The target was an SRPBCC family protein from an Anaerolineales bacterium.

Target sequence: MKAIRIKKAIRVQAETTTVYAHLADITNHPGLQPLVVETQELGRSVDEAGHTVVHFFSIEQFRFLGFLPYRNKIRVKMVQVPEENLIIHEVESFPNIRLISQTRFEPKEGGGTAVSETLDIDTPNLLAGFVQKTADTAHEALLQNLKARLEAV

Starting minibinder sequence: MSELLKKFLAEMIKELDKVAEKAKKEGMSDDDTFAEMARVMKTSDLAYRKKGDSSEETRAYIFNFMQNYIEKADAYLN

Predicted structure:
Amino acid sequence: MKAIRIKKAIRVQAETTTVYAHLADITNHPGLQPLVVETQELGRSVDEAGHTVVHFFSIEQFRFLGFLPYRNKIRVKMVQVPEENLIIHEVESFPNIRLISQTRFEPKEGGGTAVSETLDIDTPNLLAGFVQKTADTAHEALLQNLKARLEAV
Amino acid sequence: MSELLKKFLAEMIKELDKVAEKAKKEGMSDDDTFAEMARVMKTSDLAYRKKGDSSEETRAYIFNFMQNYIEKADAYLN
Repeated sequence: MKAIRIKKAIRVQAETTTVYAHLADITNHPGLQPLVVETQELGRSVDEAGHTVVHFFSIEQFRFLGFLPYRNKIRVKMVQVPEENLIIHEVESFPNIRLISQTRFEPKEGGGTAVSETLDIDTPNLLAGFVQKTADTAHEALLQNLKARLEAV
Repeated sequence: MSELLKKFLAEMIKELDKVAEKAKKEGMSDDDTFAEMARVMKTSDLAYRKKGDSSEETRAYIFNFMQNYIEKADAYLN
């Protein structure tokens, strides 16, 4: 197993509560993360710290190794920590890939929101280069798409 | 499972096992090893598609088979 960390940031010219709420709503995820074509909510709960936890399937349209088309049904746990302007996603996918994303939303003087994302990934060693490249590209697109959607209003 | 699909998977495994043994003997990097395994998987899949069924169920089976192989190969090499 190999550990990978990816960090990304973007400025979005929208109110922080609006940006946070957009990502916190899983029905907005299709087309935001470019592989995601559908989400299906499985349930909601409140954890011991009082945070909303959303369990859902993220349906990704994917070309395995660039050639084998497949629709991948991925189980995701989202933890919403609004008092810290933080959203956490916990993802497990086969084969033995674990991803935790932490997305922070910081209001900026003069308006807008700084959105930063940290991805912590554990992956089989053979896959590490592939996983790093795929995650890096997908999450760069996610932040750019978030900016584009919210600045078009 | 069809006899054609069984033969395809058996032949692909033989080629993948050659890559795994070469990687272990020569101390190949994980990136180089994965690139060679991916090339074998792609070549084999393209050959299968010329004669075999391309249903979603078959693609899912091949996908899971390839991912299972990658997991086992990673444990063998690392």

All structures and effects reported here were computed rather than measured, and are plausible but untested predictions.

The first trial, D30Y in binder helix 2, left computed binding about the same. The tyrosine lay against target N125 and L126, just as the aspartate had. The larger ring reached no additional partner, and the starting design remained the baseline.

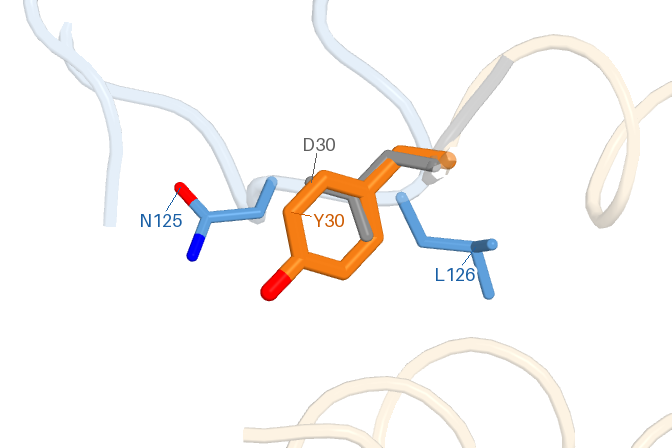
D30Y near target N125 and L126, with the old side chain in gray, the new one in orange and target residues in blue. These views use one predicted model apiece and draw its polar contacts as dashes; some don't hold up in repeat predictions, and the text doesn't count them.

L77Y, near the end of binder helix 3, was predicted to diminish binding greatly. The leucine had only grazed target L126, and the tyrosine made no consistent contact with the target. Binder M41 also lost touch with target L65. The ring may have fitted poorly at the helix end, though these small contact changes did not account for so large a drop.

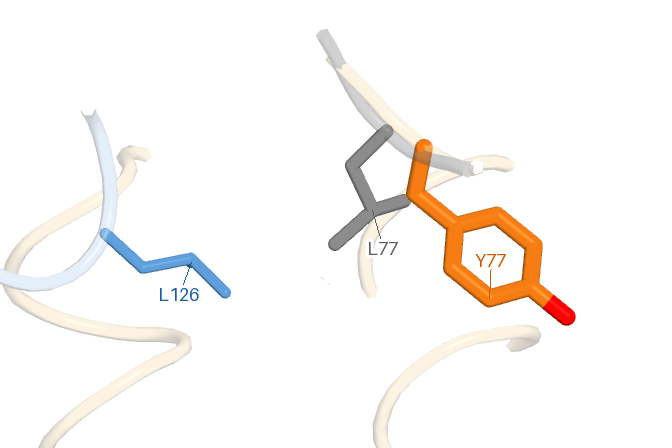
L77Y beside target L126.

With D31N in helix 2, computed binding was essentially unchanged, and the mutation was not kept. Both aspartate and asparagine made only marginal contact with target G129. The two are similar in size and both polar, so the result suggested that the negative charge was dispensable.

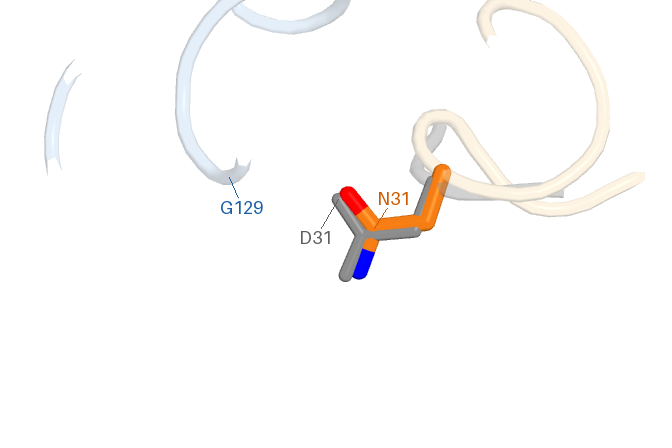
D31N beside target G129.

D45Y, further along helix 2, outperformed the baseline in silico. The aspartate had rested against target F67, whereas the tyrosine covered both F67 and L68. An aromatic ring probably suited these hydrophobic strand residues better than a carboxylate, which is costly to shield from water. Binder R59 gained a hydrogen bond to the backbone of target P69, while binder R49 lost one to the backbone of target F67. D45Y was carried into the baseline.

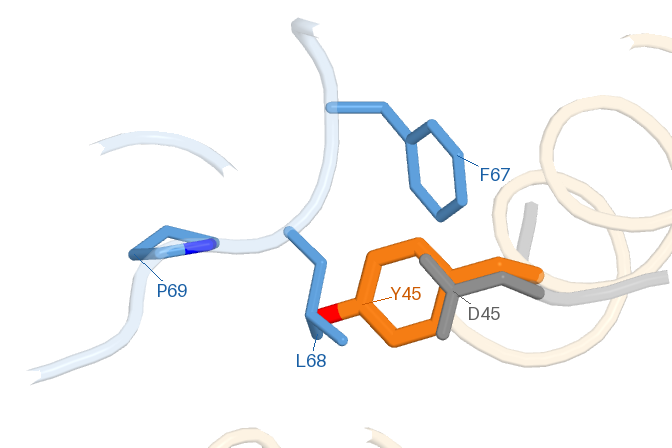
D45Y with target F67, L68 and P69.

I70K in helix 3 sent computed binding sharply down. The isoleucine had packed against target L127, but the lysine variant could not be placed on the target with confidence, so its contacts were unknown. Burying a charge against a leucine was a likely cause, and the baseline kept I70.

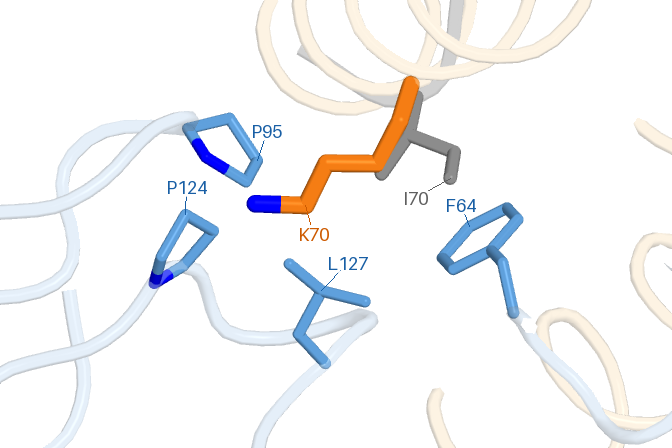
I70K, overlaid on the earlier design's pose, with target F64, P95, P124 and L127.

A73M, also in helix 3, performed on a par with the baseline in silico. The methionine packed against target L126, which the alanine had scarcely reached. Meanwhile, binder F63 lost contact with target L68, and binder E71 lost its hydrogen bond to target N96. The added packing brought no net benefit and was not retained.

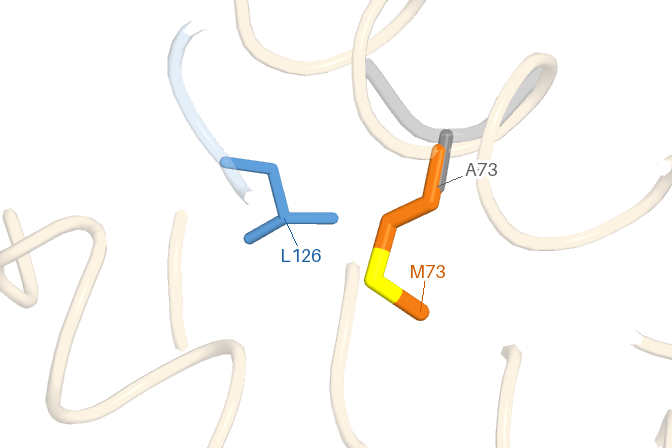
A73M beside target L126.

D74Q in helix 3 was predicted to diminish binding. Like the aspartate, the glutamine hydrogen-bonded to the backbone of target N125 and L126 and touched P124. Its packing shifted from L126 to N125, however, and binder N78 lost contact with target N125. A short, charged aspartate may have matched the backbone at the start of this target helix better than a longer, neutral amide. D74 stayed.

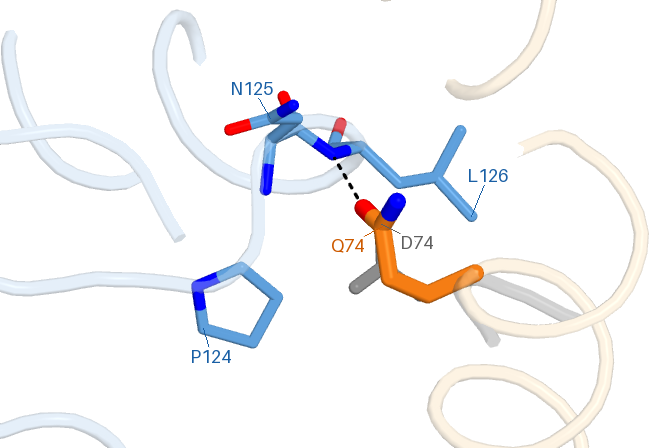
D74Q with target P124, N125 and L126.

A73L made no appreciable difference to computed binding. The leucine turned the alanine's glancing contact with target L126 into steady packing, as methionine had. Two larger hydrophobic residues had thus fitted here without a gain, and the alanine was left in place.

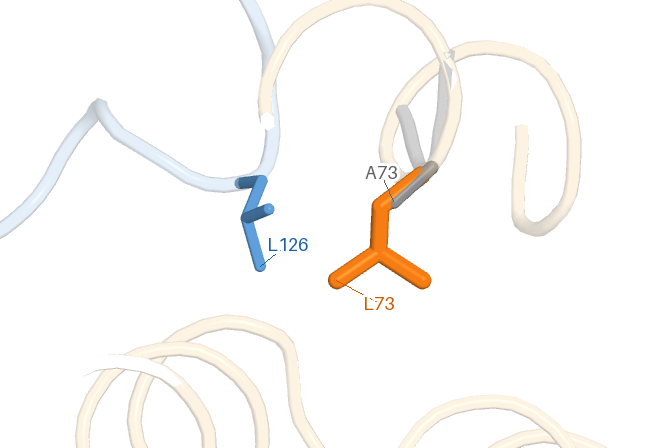
A73L beside target L126.

The next trial, L77F, underperformed in silico. In the current baseline the leucine packed against target L126, and the phenylalanine did not maintain that contact. Binder M37 reached target L126 instead, while binder F63 lost target L68. Together with L77Y, this suggested that an aromatic ring, with or without a hydroxyl, fitted less well than the leucine, which was retained.

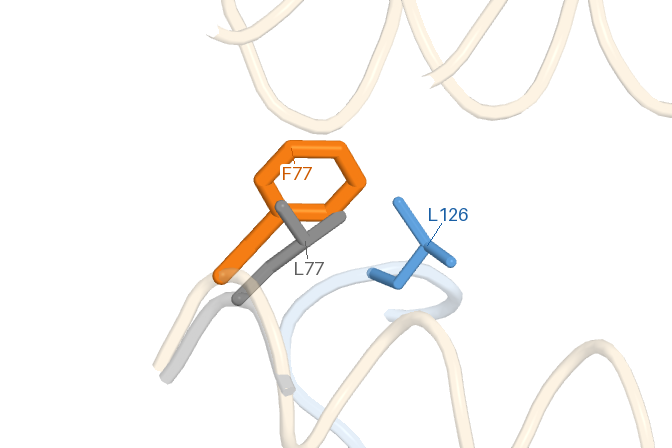
L77F beside target L126.

With E71L in helix 3, computed binding went up. The glutamate had made a hydrogen bond to target N96, whereas the leucine packed along F94, P95 and N96 of the same loop. Covering the nonpolar phenylalanine and proline was apparently worth more than the polar contact, for which water would compete. The baseline became D45Y/E71L.

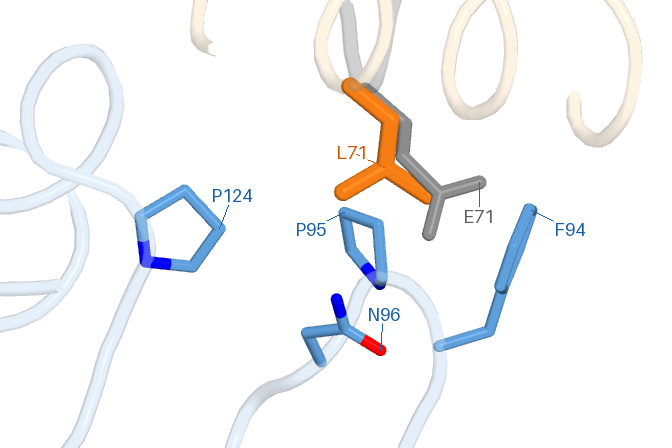
E71L with target F94, P95, N96 and P124.

For R59Y, early in helix 3, computed binding went down. The tyrosine preserved the arginine's packing against target L68 and P69 but not its hydrogen bond to the P69 backbone. Arginine can lay its long chain over a nonpolar surface while donating a hydrogen bond from its tip, and that combination probably mattered here. R59 was kept.

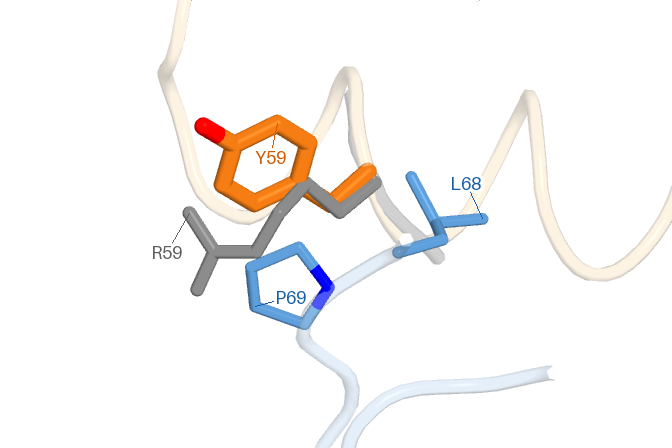
R59Y with target L68 and P69.

F34V in helix 2 underperformed the baseline by a wide margin in silico. The phenylalanine had bridged target L65, L126, L127 and F130, linking a loop and a helix, while the valine reached only L126. Binder A38 and F63 picked up contacts with target L65 and F62, respectively, but these apparently could not replace a ring filling the hydrophobic cluster.

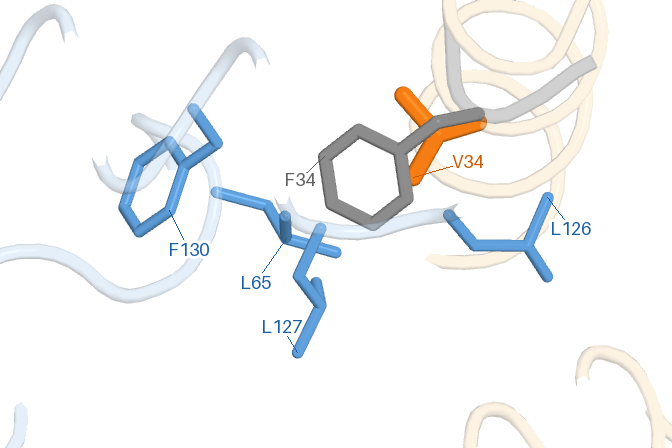
F34V with target L65, L126, L127 and F130.

F34L, at the same position, was predicted to diminish binding severely. The leucine retained target L126 and L127 but fell short of L65 and F130, and binder A38 again met target L65. Hydrophobicity alone therefore seemed insufficient, with the site needing the reach and perhaps the aromatic character of phenylalanine. The baseline retained F34.

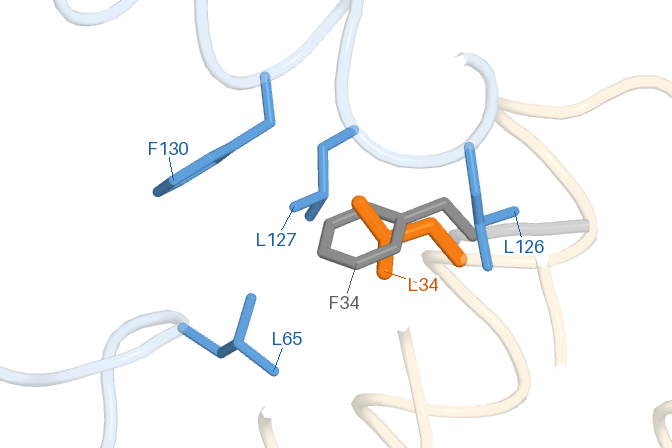
F34L with target L65, L126, L127 and F130.

After F63I in helix 3, computed binding held roughly level. The isoleucine touched the same target residues as the phenylalanine: F64, L68 and Y70. Binder M66 added a contact with target L68, and binder Q67 a hydrogen bond to the backbone of target F94. A ring did not appear essential here, but the mutation offered no advantage and was not adopted.

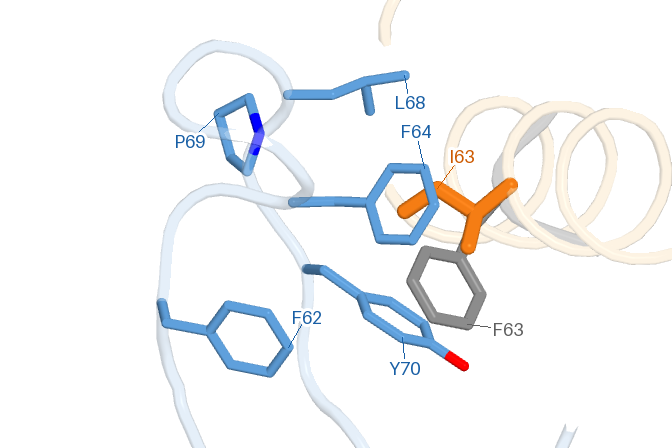
F63I with target F62, F64, L68, P69 and Y70.

Q67M, one helical turn further on, was predicted to boost binding. The methionine packed against target F64, F94 and P95, as the glutamine had, so the gain probably came from replacing a polar amide with a similarly sized nonpolar chain among these rings. The binder's neighboring contacts also shifted: I70 gained target L126, L71 traded target F94 for P124, and M66 lost target F64. The baseline became D45Y/Q67M/E71L.

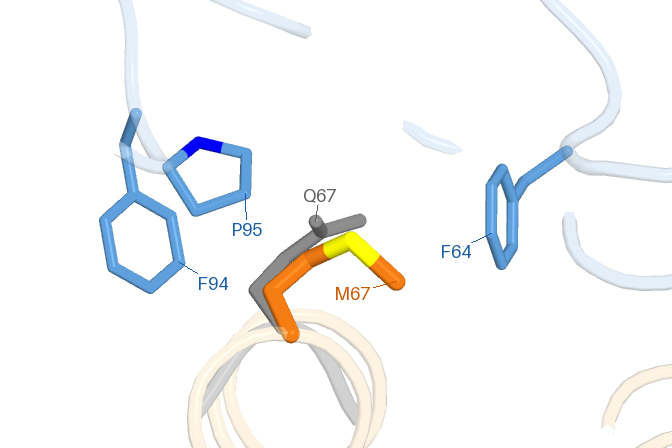
Q67M with target F64, F94 and P95.

I70W underperformed this baseline in silico and was dropped. The tryptophan contacted target L126 and L127, like the isoleucine, but binder F34 lost target L126, binder D30 lost target N125, and binder L71 moved from target P124 back to F94. The bulky ring may have crowded its neighbors. Taken with I70K, this pointed to a site suited to a compact hydrophobic residue.

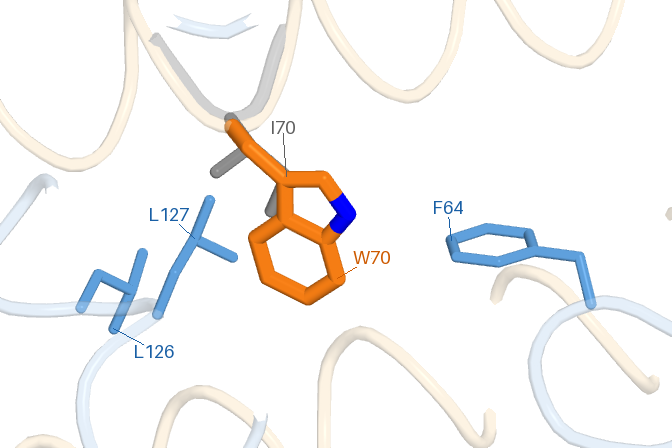
I70W with target F64, L126 and L127.

Introducing A38Y into helix 2 lowered computed binding. The alanine had touched only target L65, while the tyrosine packed against L65 and F67 and hydrogen-bonded to the L65 backbone. However, binder M41, F63 and L77 lost their contacts with target F67, L68 and L126, respectively. The ring seemed to win its contacts at the expense of the wider fit, and A38 was kept.

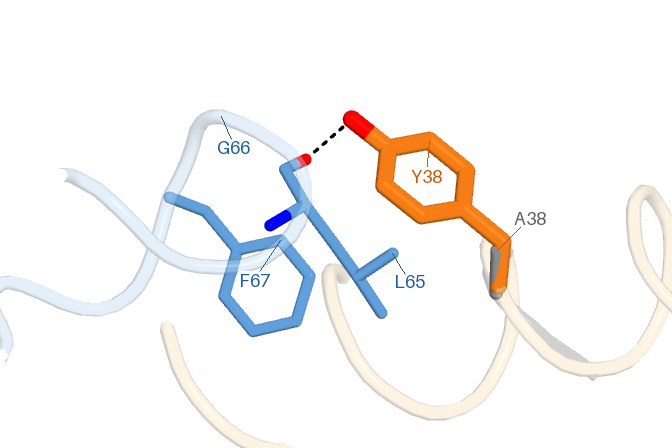
A38Y with target L65, G66 and F67.

F63M was predicted to diminish binding and was not kept. The methionine still packed against target F64, L68 and Y70, while binder M66 regained target F64 and binder L71 exchanged target N96 for F94. These contacts did not explain the decline. Since isoleucine had been tolerated, albeit in an earlier baseline, methionine's greater flexibility was one possible cause.

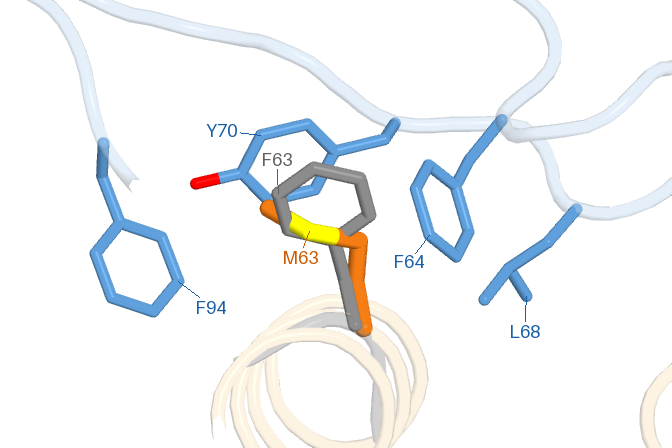
F63M with target F64, L68, Y70 and F94.

With D31L, computed binding fell steeply, and the baseline stood. The aspartate had only brushed target G129, and no reliable binding arrangement emerged for the leucine variant. Losing so marginal a contact could not explain the result. Given that asparagine had been tolerated, this position near the start of helix 2 may have needed a small polar side chain.

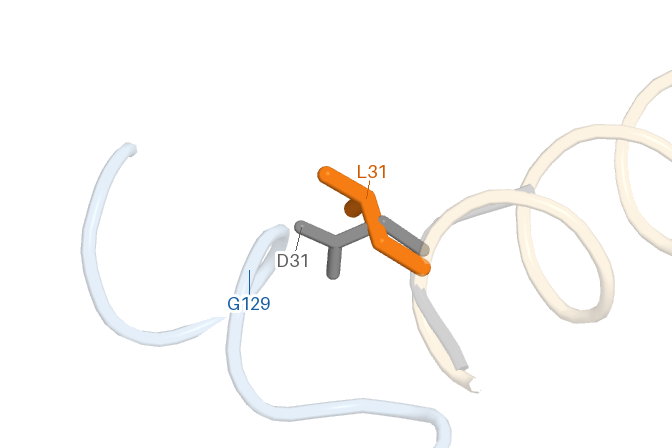
D31L, overlaid on the earlier design's pose, with target G129.

The best design overall was D45Y/Q67M/E71L, which far outperformed the starting design in silico and had a confidently predicted interface.

Final sequence: MSELLKKFLAEMIKELDKVAEKAKKEGMSDDDTFAEMARVMKTSYLAYRKKGDSSEETRAYIFNFMMNYILKADAYLN

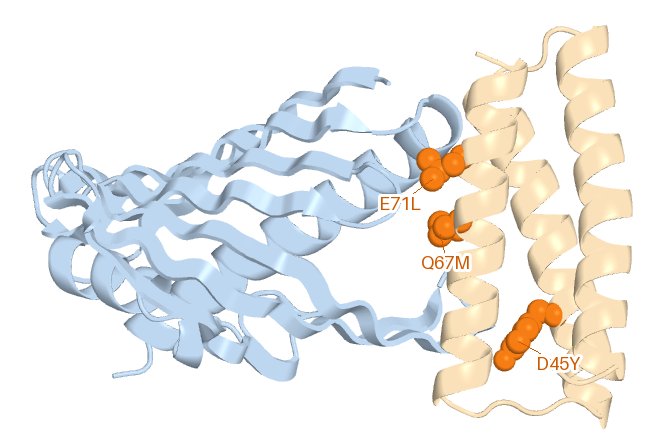
The final complex, with the target in pale blue, the binder in pale orange and the side chains that differ from the start as orange spheres.

The predictions favored a binder whose helices 2 and 3 covered the target's hydrophobic surface with well-fitting nonpolar side chains. Binder position 34 needed phenylalanine to span target L65, L126, L127 and F130, and position 70 did best with isoleucine against target L126 and L127. Each predicted gain came from replacing a polar residue next to nonpolar target groups: tyrosine at 45 over F67 and L68, methionine at 67 among F64, F94 and P95, and leucine at 71 along P95, N96 and P124. Position 63 accepted phenylalanine or isoleucine against target F64, L68 and Y70. Two charged binder residues that hydrogen-bonded to the target backbone were worth keeping: R59 at target P69, and D74 at target N125 and L126.

Extra bulk at binder positions 30 and 73 brought no predicted benefit. The predictions argued against smaller aliphatic residues at 34, lysine or tryptophan at 70, methionine at 63, aromatic rings at 38, 59 or 77, glutamine at 74, and leucine in place of a small polar residue at 31.